The target is peptidase S51 dipeptidase E from Romboutsia.

Target sequence: MINLLLSLNNFDENWCYSILKDIIKKDYNVLIVPLSYNDNWLKDENDWNKAFNSEYGTHYKEIVSPFLSYGICENNIKWINQFIDSIDLMKEKIRNSDILFFTGGYPDKMMAKFQKYDLIHELENFNGIMIGTSAGAMVQISEFHITKDSDYERYSYYIGLNIIKDFDVEVHFENKEIQNISILRCIKEKKKPVYSITNNGAVLVIDGKAYTLGDAKKWDVPGHYY

Starting nanobody, numbered sequentially along the chain: QVQLVESGGGLVQAGGSLRLSCAASRRNVRILEMAWFRQAPGKEREFVAKIEQIGGSTTYGDSVKGRFTISRDNAEYLVYLQMDSLKPEDTAVYYCAAEVLDLNTLKVRNFAYWGQGTQVTVSS

Here is the predicted structure of the unmutated complex.
Amino acid sequence: MINLLLSLNNFDENWCYSILKDIIKKDYNVLIVPLSYNDNWLKDENDWNKAFNSEYGTHYKEIVSPFLSYGICENNIKWINQFIDSIDLMKEKIRNSDILFFTGGYPDKMMAKFQKYDLIHELENFNGIMIGTSAGAMVQISEFHITKDSDYERYSYYIGLNIIKDFDVEVHFENKEIQNISILRCIKEKKKPVYSITNNGAVLVIDGKAYTLGDAKKWDVPGHYY
Amino acid sequence: QVQLVESGGGLVQAGGSLRLSCAASRRNVRILEMAWFRQAPGKEREFVAKIEQIGGSTTYGDSVKGRFTISRDNAEYLVYLQMDSLKPEDTAVYYCAAEVLDLNTLKVRNFAYWGQGTQVTVSS
């Protein structure tokens, strides 16, 4: 499995395109997994279409455009529609995909949807390219932290997919004091490195080895001497 | 598949310099690391240097640190070994090798591809 952890949906920009063009192939099948949203915002099929419909969806072009930049045709980009798809169809869509794309939003809500739709086993056994932005990056980590912000009132740890076990991330990194404190707290409490990922950076994981792309940095465990 | 072609070997006097090149051609793989190894007659193959193609991190064998420099071209898949302050002990066949990601299986193959080698001879 290959994992790509992002802050923004901009993995077709110059700082990563030359690396990823050999990995993201034009004949790949992509599945968009838009399960990171609040139930108050995304209540039914009509709301789903307002967000993701190919003609008028407010998020459609933003999500699809990076894949088009790699030469992937729109016909090869499929979507989980939580209001139409049966659980069996969701699982079949996952099995038939070369790339899974996890949307940004609420990572704890995304994990709750994965459990609700019985997708955990399919996702953890996926053998392809897993790409995620913000929340979609965090859920690829077996235990991730969330820095206090307007959506999350306190620093806490959450359970993600049991895939990445040896590091955590701080997405949307802006070098703010609260983010720096959160990174150092995570390292101290979990004894694992943390990657800070700005809006112009990513972490690429190949066969368990992490690579920083663009503006991303590893924060190591202090006092380790081996 | 990967094909690796070394060049730049030859005869040089001790204290001299040589630059080796390795050109890679590939299909359905991503090259992750390129490395130089060497083998003198009657000896085991010895690690010389490697460079990660993502990020450019380099590693050197103890016997060549400070004298040899591995680098890569901006065109990717072209790797150089700059060999300075050459000694008779550096006489060997130098091999280029590649560690790859197989894009069909998404599995890493650790130094599965090797060139035919290029002879370096350092005279005293």

Every structure and outcome here is a prediction, and none rests on a binding measurement.

## Trial 1: N104S/V108L

Both edits fall in the binder's CDR3, where N104 has no steady target contact and V108 rests against target D207. The variant outperforms the start in silico and becomes the working design.

L108 reaches target I206, D207 and K209 and makes a backbone hydrogen bond to D207, while S104 grazes target K25. The pose shifts, bringing binder L32 onto target Y211 and breaking binder E52's salt bridge to target K209. The new seating may explain the gain, but neither edit can be credited alone.

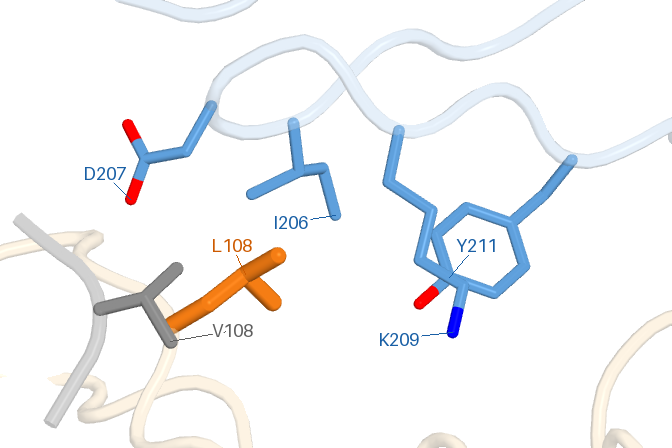
V108L beside target I206, D207, K209 and Y211, with the old side chain gray, the new one orange and target residues blue. Only one of the repeated predictions is pictured each time, with dashes for its possible hydrogen bonds; some don't hold up in repeat predictions, and the text doesn't count them.

## Trial 2: K50A/L103I

K50 in CDR2 sits near another positive charge, target K209. L103 in CDR3 lies against target D22 and makes a backbone hydrogen bond to target K25. The result is about level with the working design, so neither edit is kept.

A50 has no steady contact, and I103 does what leucine did. Removing the like charge brings no visible benefit, so perhaps the repulsion is mild.

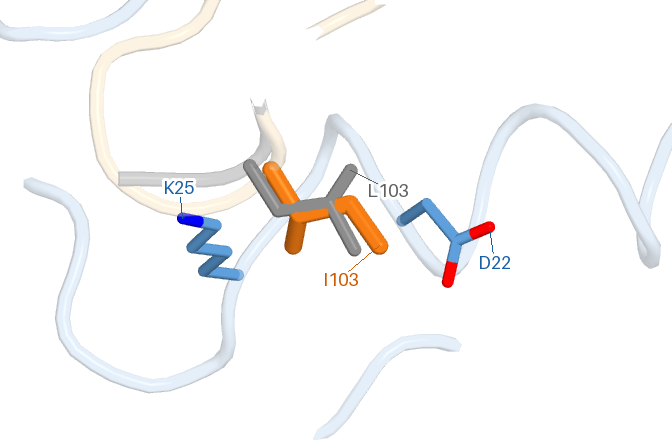
L103I with target D22 and K25.

## Trial 3: G55P/L108P

G55 in CDR2 only brushes target T212, whereas L108 contacts target I206, D207 and K209. With these prolines, the variant badly underperforms in silico and is dropped.

No reliable binding pose emerges. Proline restricts the backbone and lacks an amide hydrogen, so it could distort either loop or disrupt the backbone hydrogen bond to target D207.

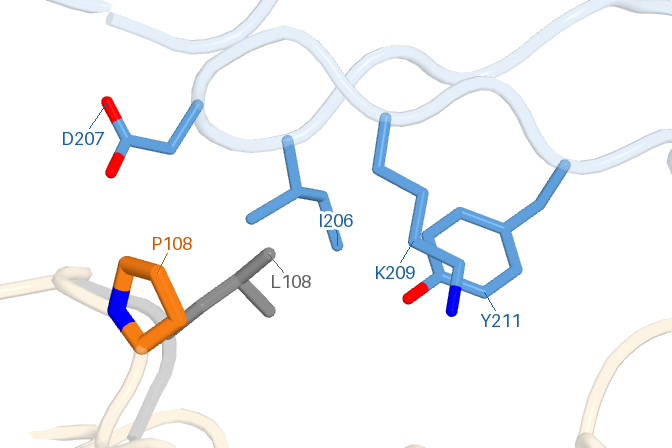
L108P with target I206, D207, K209 and Y211.

## Trial 4: L101F/L103F

In CDR3, L101 nestles against target I23 and I206, and L103 meets target D22 and K25. The pair underperforms the working design by a wide margin, and both leucines stay.

The variant cannot be placed on the target with confidence. Phenylalanine is hydrophobic too, but its rigid ring may be too bulky at one or both sites.

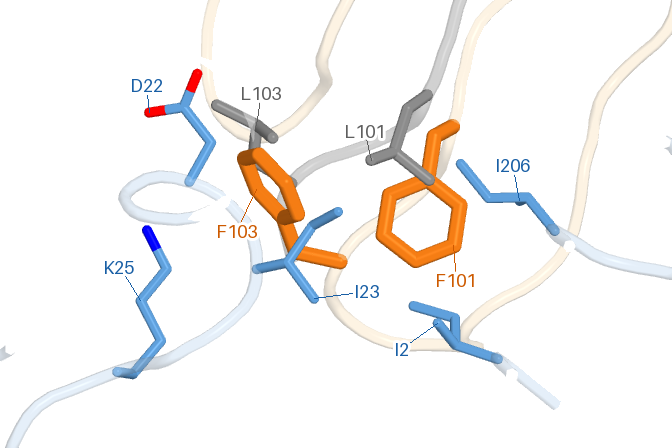
L101F/L103F with target I2, D22, I23, K25 and I206.

## Trial 5: R30Y

R30 in CDR1 forms a salt bridge with target D22, touches target I19 and hydrogen-bonds to the backbone of target S18. Tyrosine outperforms it in silico, and the edit is carried forward.

Y30 lies against D22 and I23 on a target helix. As the pose shifts, binder R26 takes over the salt bridge to D22 and binder N28 hydrogen-bonds to target K25, though some contacts with target Y211 and L213 go. The ring probably suits the helix surface while a neighbor supplies the charge.

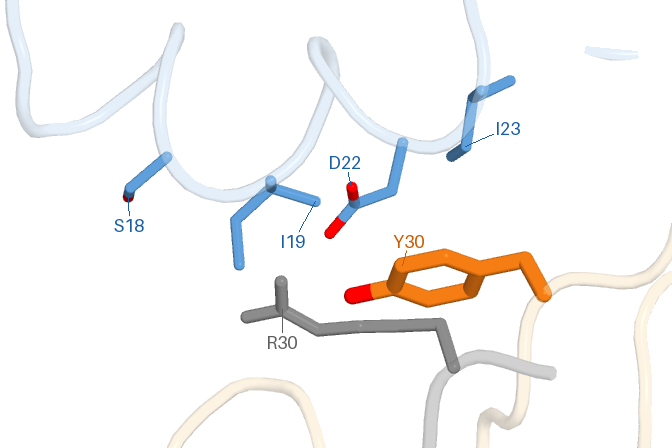
R30Y with target S18, I19, D22 and I23.

## Trial 6: N110D

N110 in CDR3 has no lasting contact with the target. The variant roughly ties with the working design, which stays as it is.

D110 finds no partner either, which likely explains why the added charge matters so little.

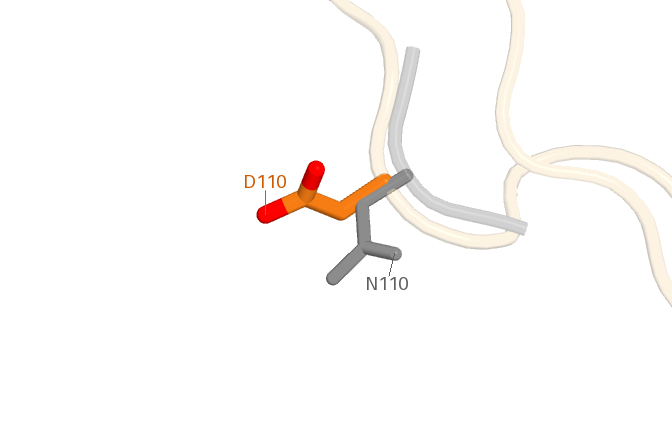
N110D, with no target residue near enough to draw.

## Trial 7: L106P

L106 in CDR3 sits against target G128 and shares a backbone-to-backbone hydrogen bond with target M1. This edit underperforms severely in silico and is discarded.

The prediction settles on no dependable pose. Proline plausibly prevents the backbone pairing or bends the loop away, though losing the leucine side chain could also count.

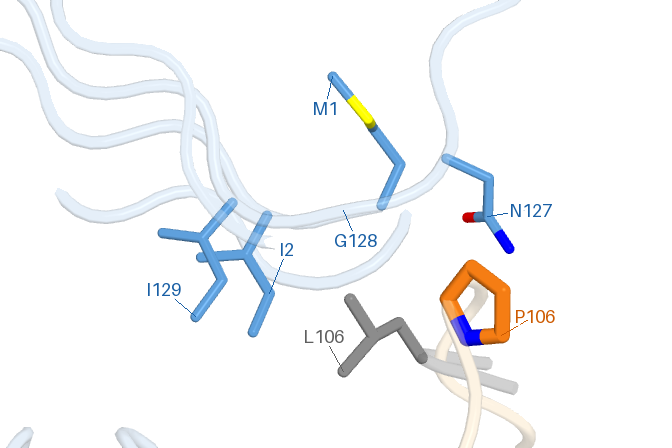
L106P laid onto the earlier design's pose, with target M1, I2, N127, G128 and I129.

## Trial 8: L108V/N110D

L108, which touches target I206 and D207, returns to valine, and the contact-free N110 again becomes aspartate. Together the edits outperform the working design in silico, and both are kept.

V108 retains the contact and backbone hydrogen bond with target D207, and D110 still has no partner. Binder E52 replaces binder E99 in a salt bridge with target K209. Since N110D alone changed little, valine is the likelier cause, perhaps fitting better in the pose adopted after R30Y.

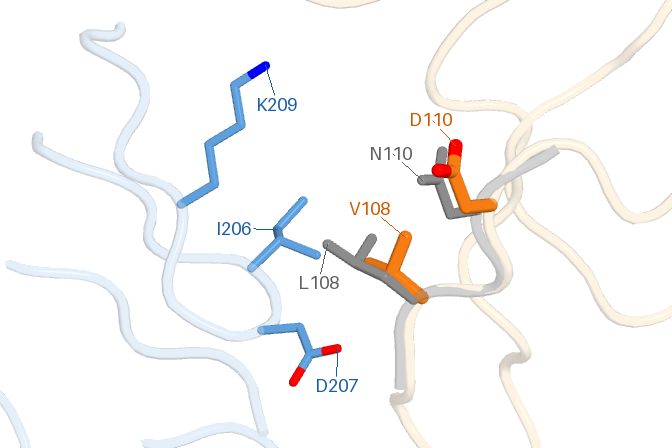
L108V/N110D with target I206, D207 and K209.

## Trial 9: R26L/I54L

R26 in CDR1 pairs with target D22, and I54 in CDR2 covers target I19 and Y211. The variant underperforms heavily and is set aside.

L54 keeps the same partners, but L26 has no steady contact. The lost salt bridge is the natural suspect, although the altered shape at position 54 may contribute.

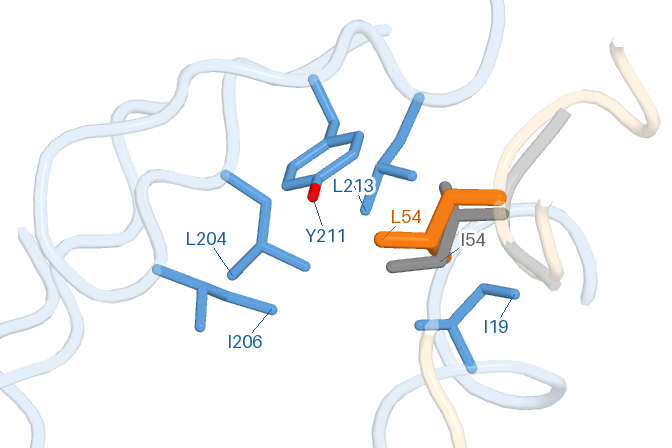
I54L with target I19, L204, I206, Y211 and L213.

## Trial 10: L103S

Binder L103 now leans on target I23 and K25. In silico, serine greatly underperforms leucine, which stays.

S103 makes a backbone hydrogen bond to target Y28, but leucine's contacts disappear, as does the bond from binder N28 to target K25. A small polar residue apparently cannot replace the nonpolar bulk here.

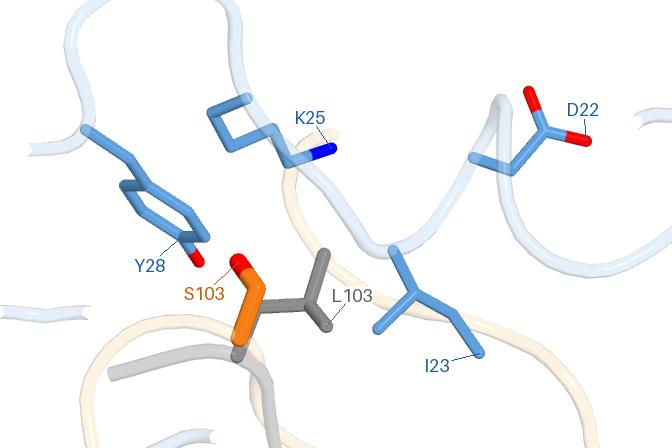
L103S with target D22, I23, K25 and Y28.

## Trial 11: E52L/E99K

E52 in CDR2 forms a salt bridge with target K209, while E99 in CDR3 currently has no steady partner. The combination underperforms by a long way and is not kept.

The binder adopts a different pose, with L52 against target Y28 and K99 near the like charge of target K25. Removing acids and adding a lysine probably makes this face a poor match for target K209.

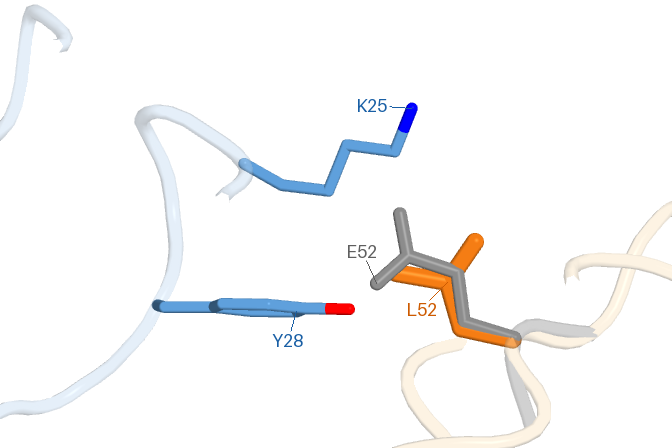
E52L with target K25 and Y28, the old binder laid onto the new pose.

## Trial 12: L32M/K107R

L32 in CDR1 contacts target I206, and K107 in CDR3 just skims target D207. Predicted performance is essentially unchanged, so the working design stands.

M32 extends to target Y211 as well, and R107 forms a salt bridge with target D207, but binder E33 loses its bridge to target K209. The gains and the loss may cancel.

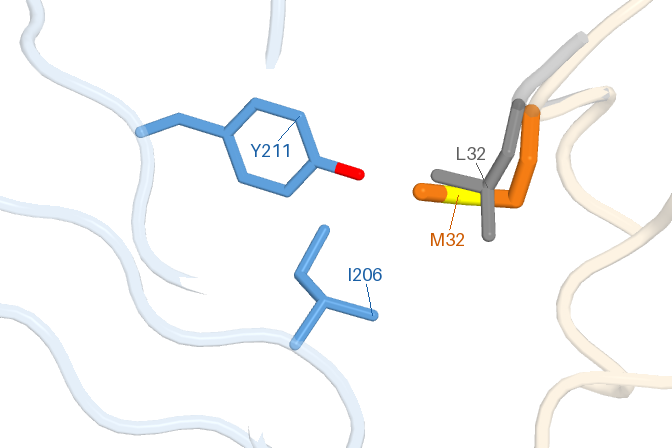
L32M with target I206 and Y211.

## Trial 13: L101E/V108I

Binder L101 rests on target I206, and V108 touches and hydrogen-bonds to target D207. The variant sharply underperforms in silico, and neither edit survives.

There is no trustworthy pose to inspect. Putting a charge against a hydrophobic patch seems the greater liability, but the larger side chain at 108 cannot be ruled out.

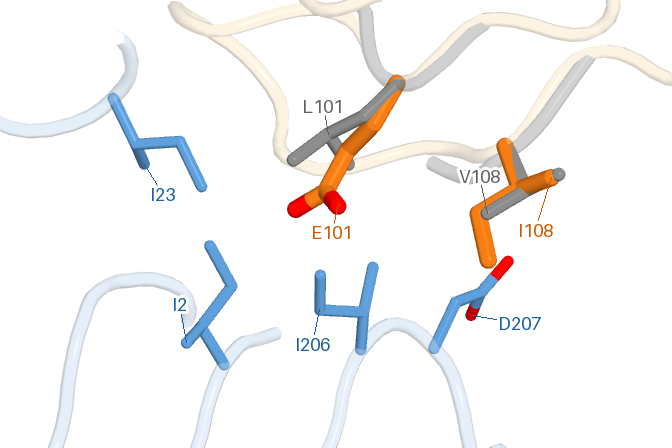
L101E/V108I laid onto the earlier design's pose, with target I2, I23, I206 and D207.

## Trial 14: L32V

This edit shortens binder L32, which lies against target I206. The variant comes out about even with the working design and is not adopted.

V32 makes only glancing contact with target I206 and Y211, suggesting that close packing here is not essential.

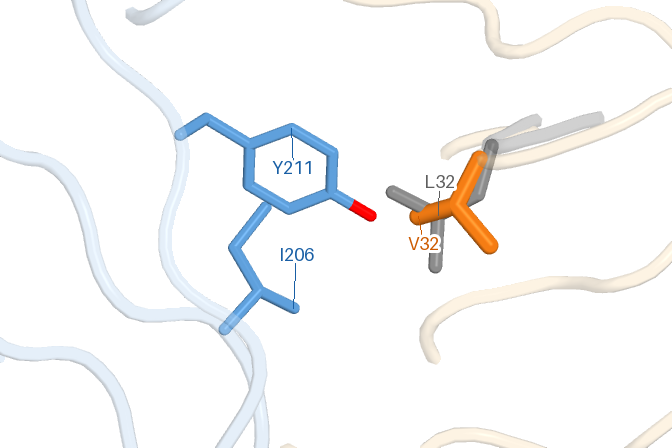
L32V with target I206 and Y211.

## Trial 15: I54M/L103P

Binder I54 contacts target I19 and Y211, and L103 contacts target I23 and K25. Changing both gives a design that underperforms drastically and is dropped.

In a shifted pose, M54 moves to target L213, while P103 meets target D22 and makes a backbone hydrogen bond to target K25. Binder Y30 slides from target D22 and I23 to I19. Either edit could be pulling CDR1 out of its favored position.

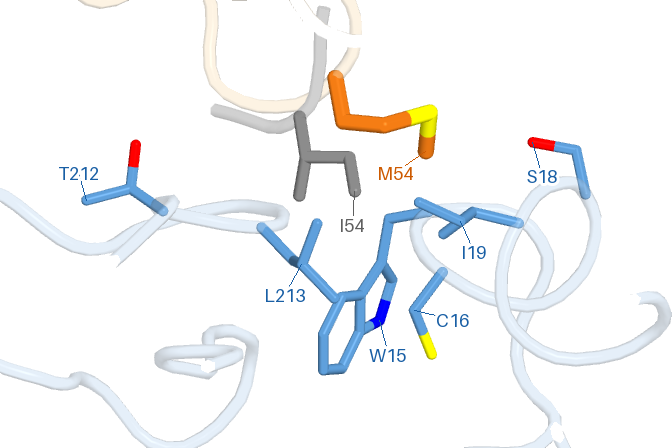
I54M with target W15, C16, S18, I19, T212 and L213, the old binder laid onto the new pose.

## Trial 16: Y30E/I54L

Binder Y30 covers target D22 and I23, and I54 sits on target I19 and Y211. In silico the pair underperforms by a large margin, leaving the working design in place.

E30 touches target I19 but lies near the negative target D22, and L54 trades target Y211 for L213. The pose shifts, and binder E33 and E52 lose their salt bridges to target K209 as binder E99 gains one. Repulsion is a likely cause, though I54L has now appeared in two weak variants.

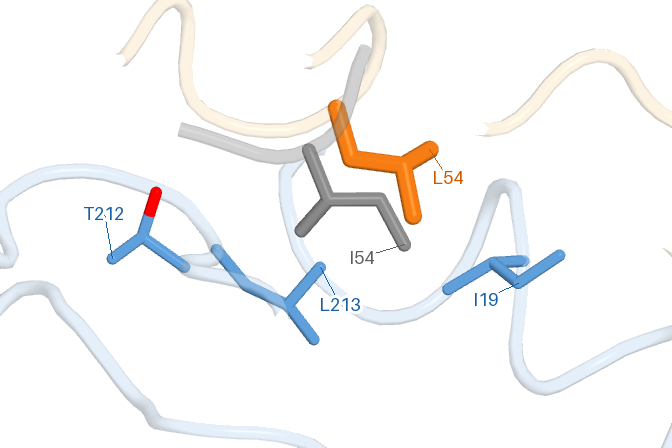
I54L with target I19, T212 and L213, the old binder laid onto the new pose.

## Trial 17: Y30F/L106G

Y30, against target D22 and I23, loses its hydroxyl, and L106, against target M1 and G128, loses its side chain. The variant strongly underperforms the working design and is discarded.

F30 keeps tyrosine's contacts, but G106 scarcely reaches target M1, and binder V108 loses its backbone hydrogen bond to target D207. Glycine probably loosens CDR3, although a role for the hydroxyl remains possible.

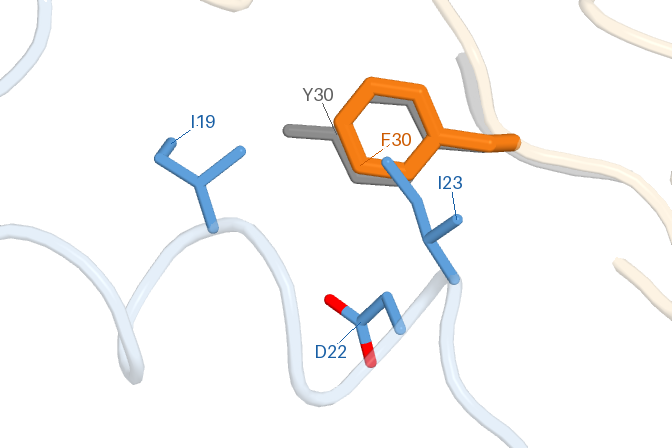
Y30F with target I19, D22 and I23.

## The final design

The best design is the one from trial 8, which differs from the start by R30Y/N104S/N110D. It far outperforms the start in silico, and its interface is predicted with moderate confidence.

Final sequence: QVQLVESGGGLVQAGGSLRLSCAASRRNVYILEMAWFRQAPGKEREFVAKIEQIGGSTTYGDSVKGRFTISRDNAEYLVYLQMDSLKPEDTAVYYCAAEVLDLSTLKVRDFAYWGQGTQVTVSS

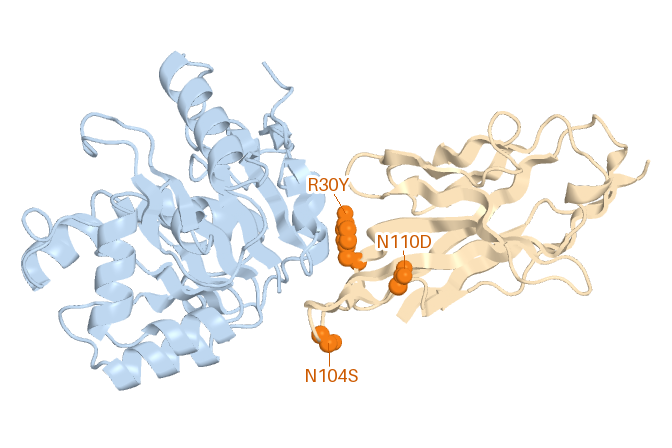
The whole final complex, with the target pale blue, the binder pale orange and side chains that differ from the start as orange spheres.

## What this target wants

Along the target helix bearing I19, D22 and I23, the predictions favor tyrosine at binder position 30, with binder R26 supplying the positive charge and binder N28 bonding to target K25. They also favor medium-sized aliphatic side chains on the binder: I54 against target I19 and Y211, L101 against target I206, and leucine or isoleucine at 103.

Target K209 is best met by acids, here binder E33 and E52. CDR3 contributes through its backbone, with L106 bonding to target M1 and V108 to target D207. Binder positions 32 and 110 tolerate the conservative changes tried.

The clearest things to avoid in the binder are proline at 106 and serine at 103. Paired edits also argue, less directly, against other loop prolines, glycine at 106, aromatic rings at 101 and 103, acids at 30 or 101, and replacing R26, E52 or I54.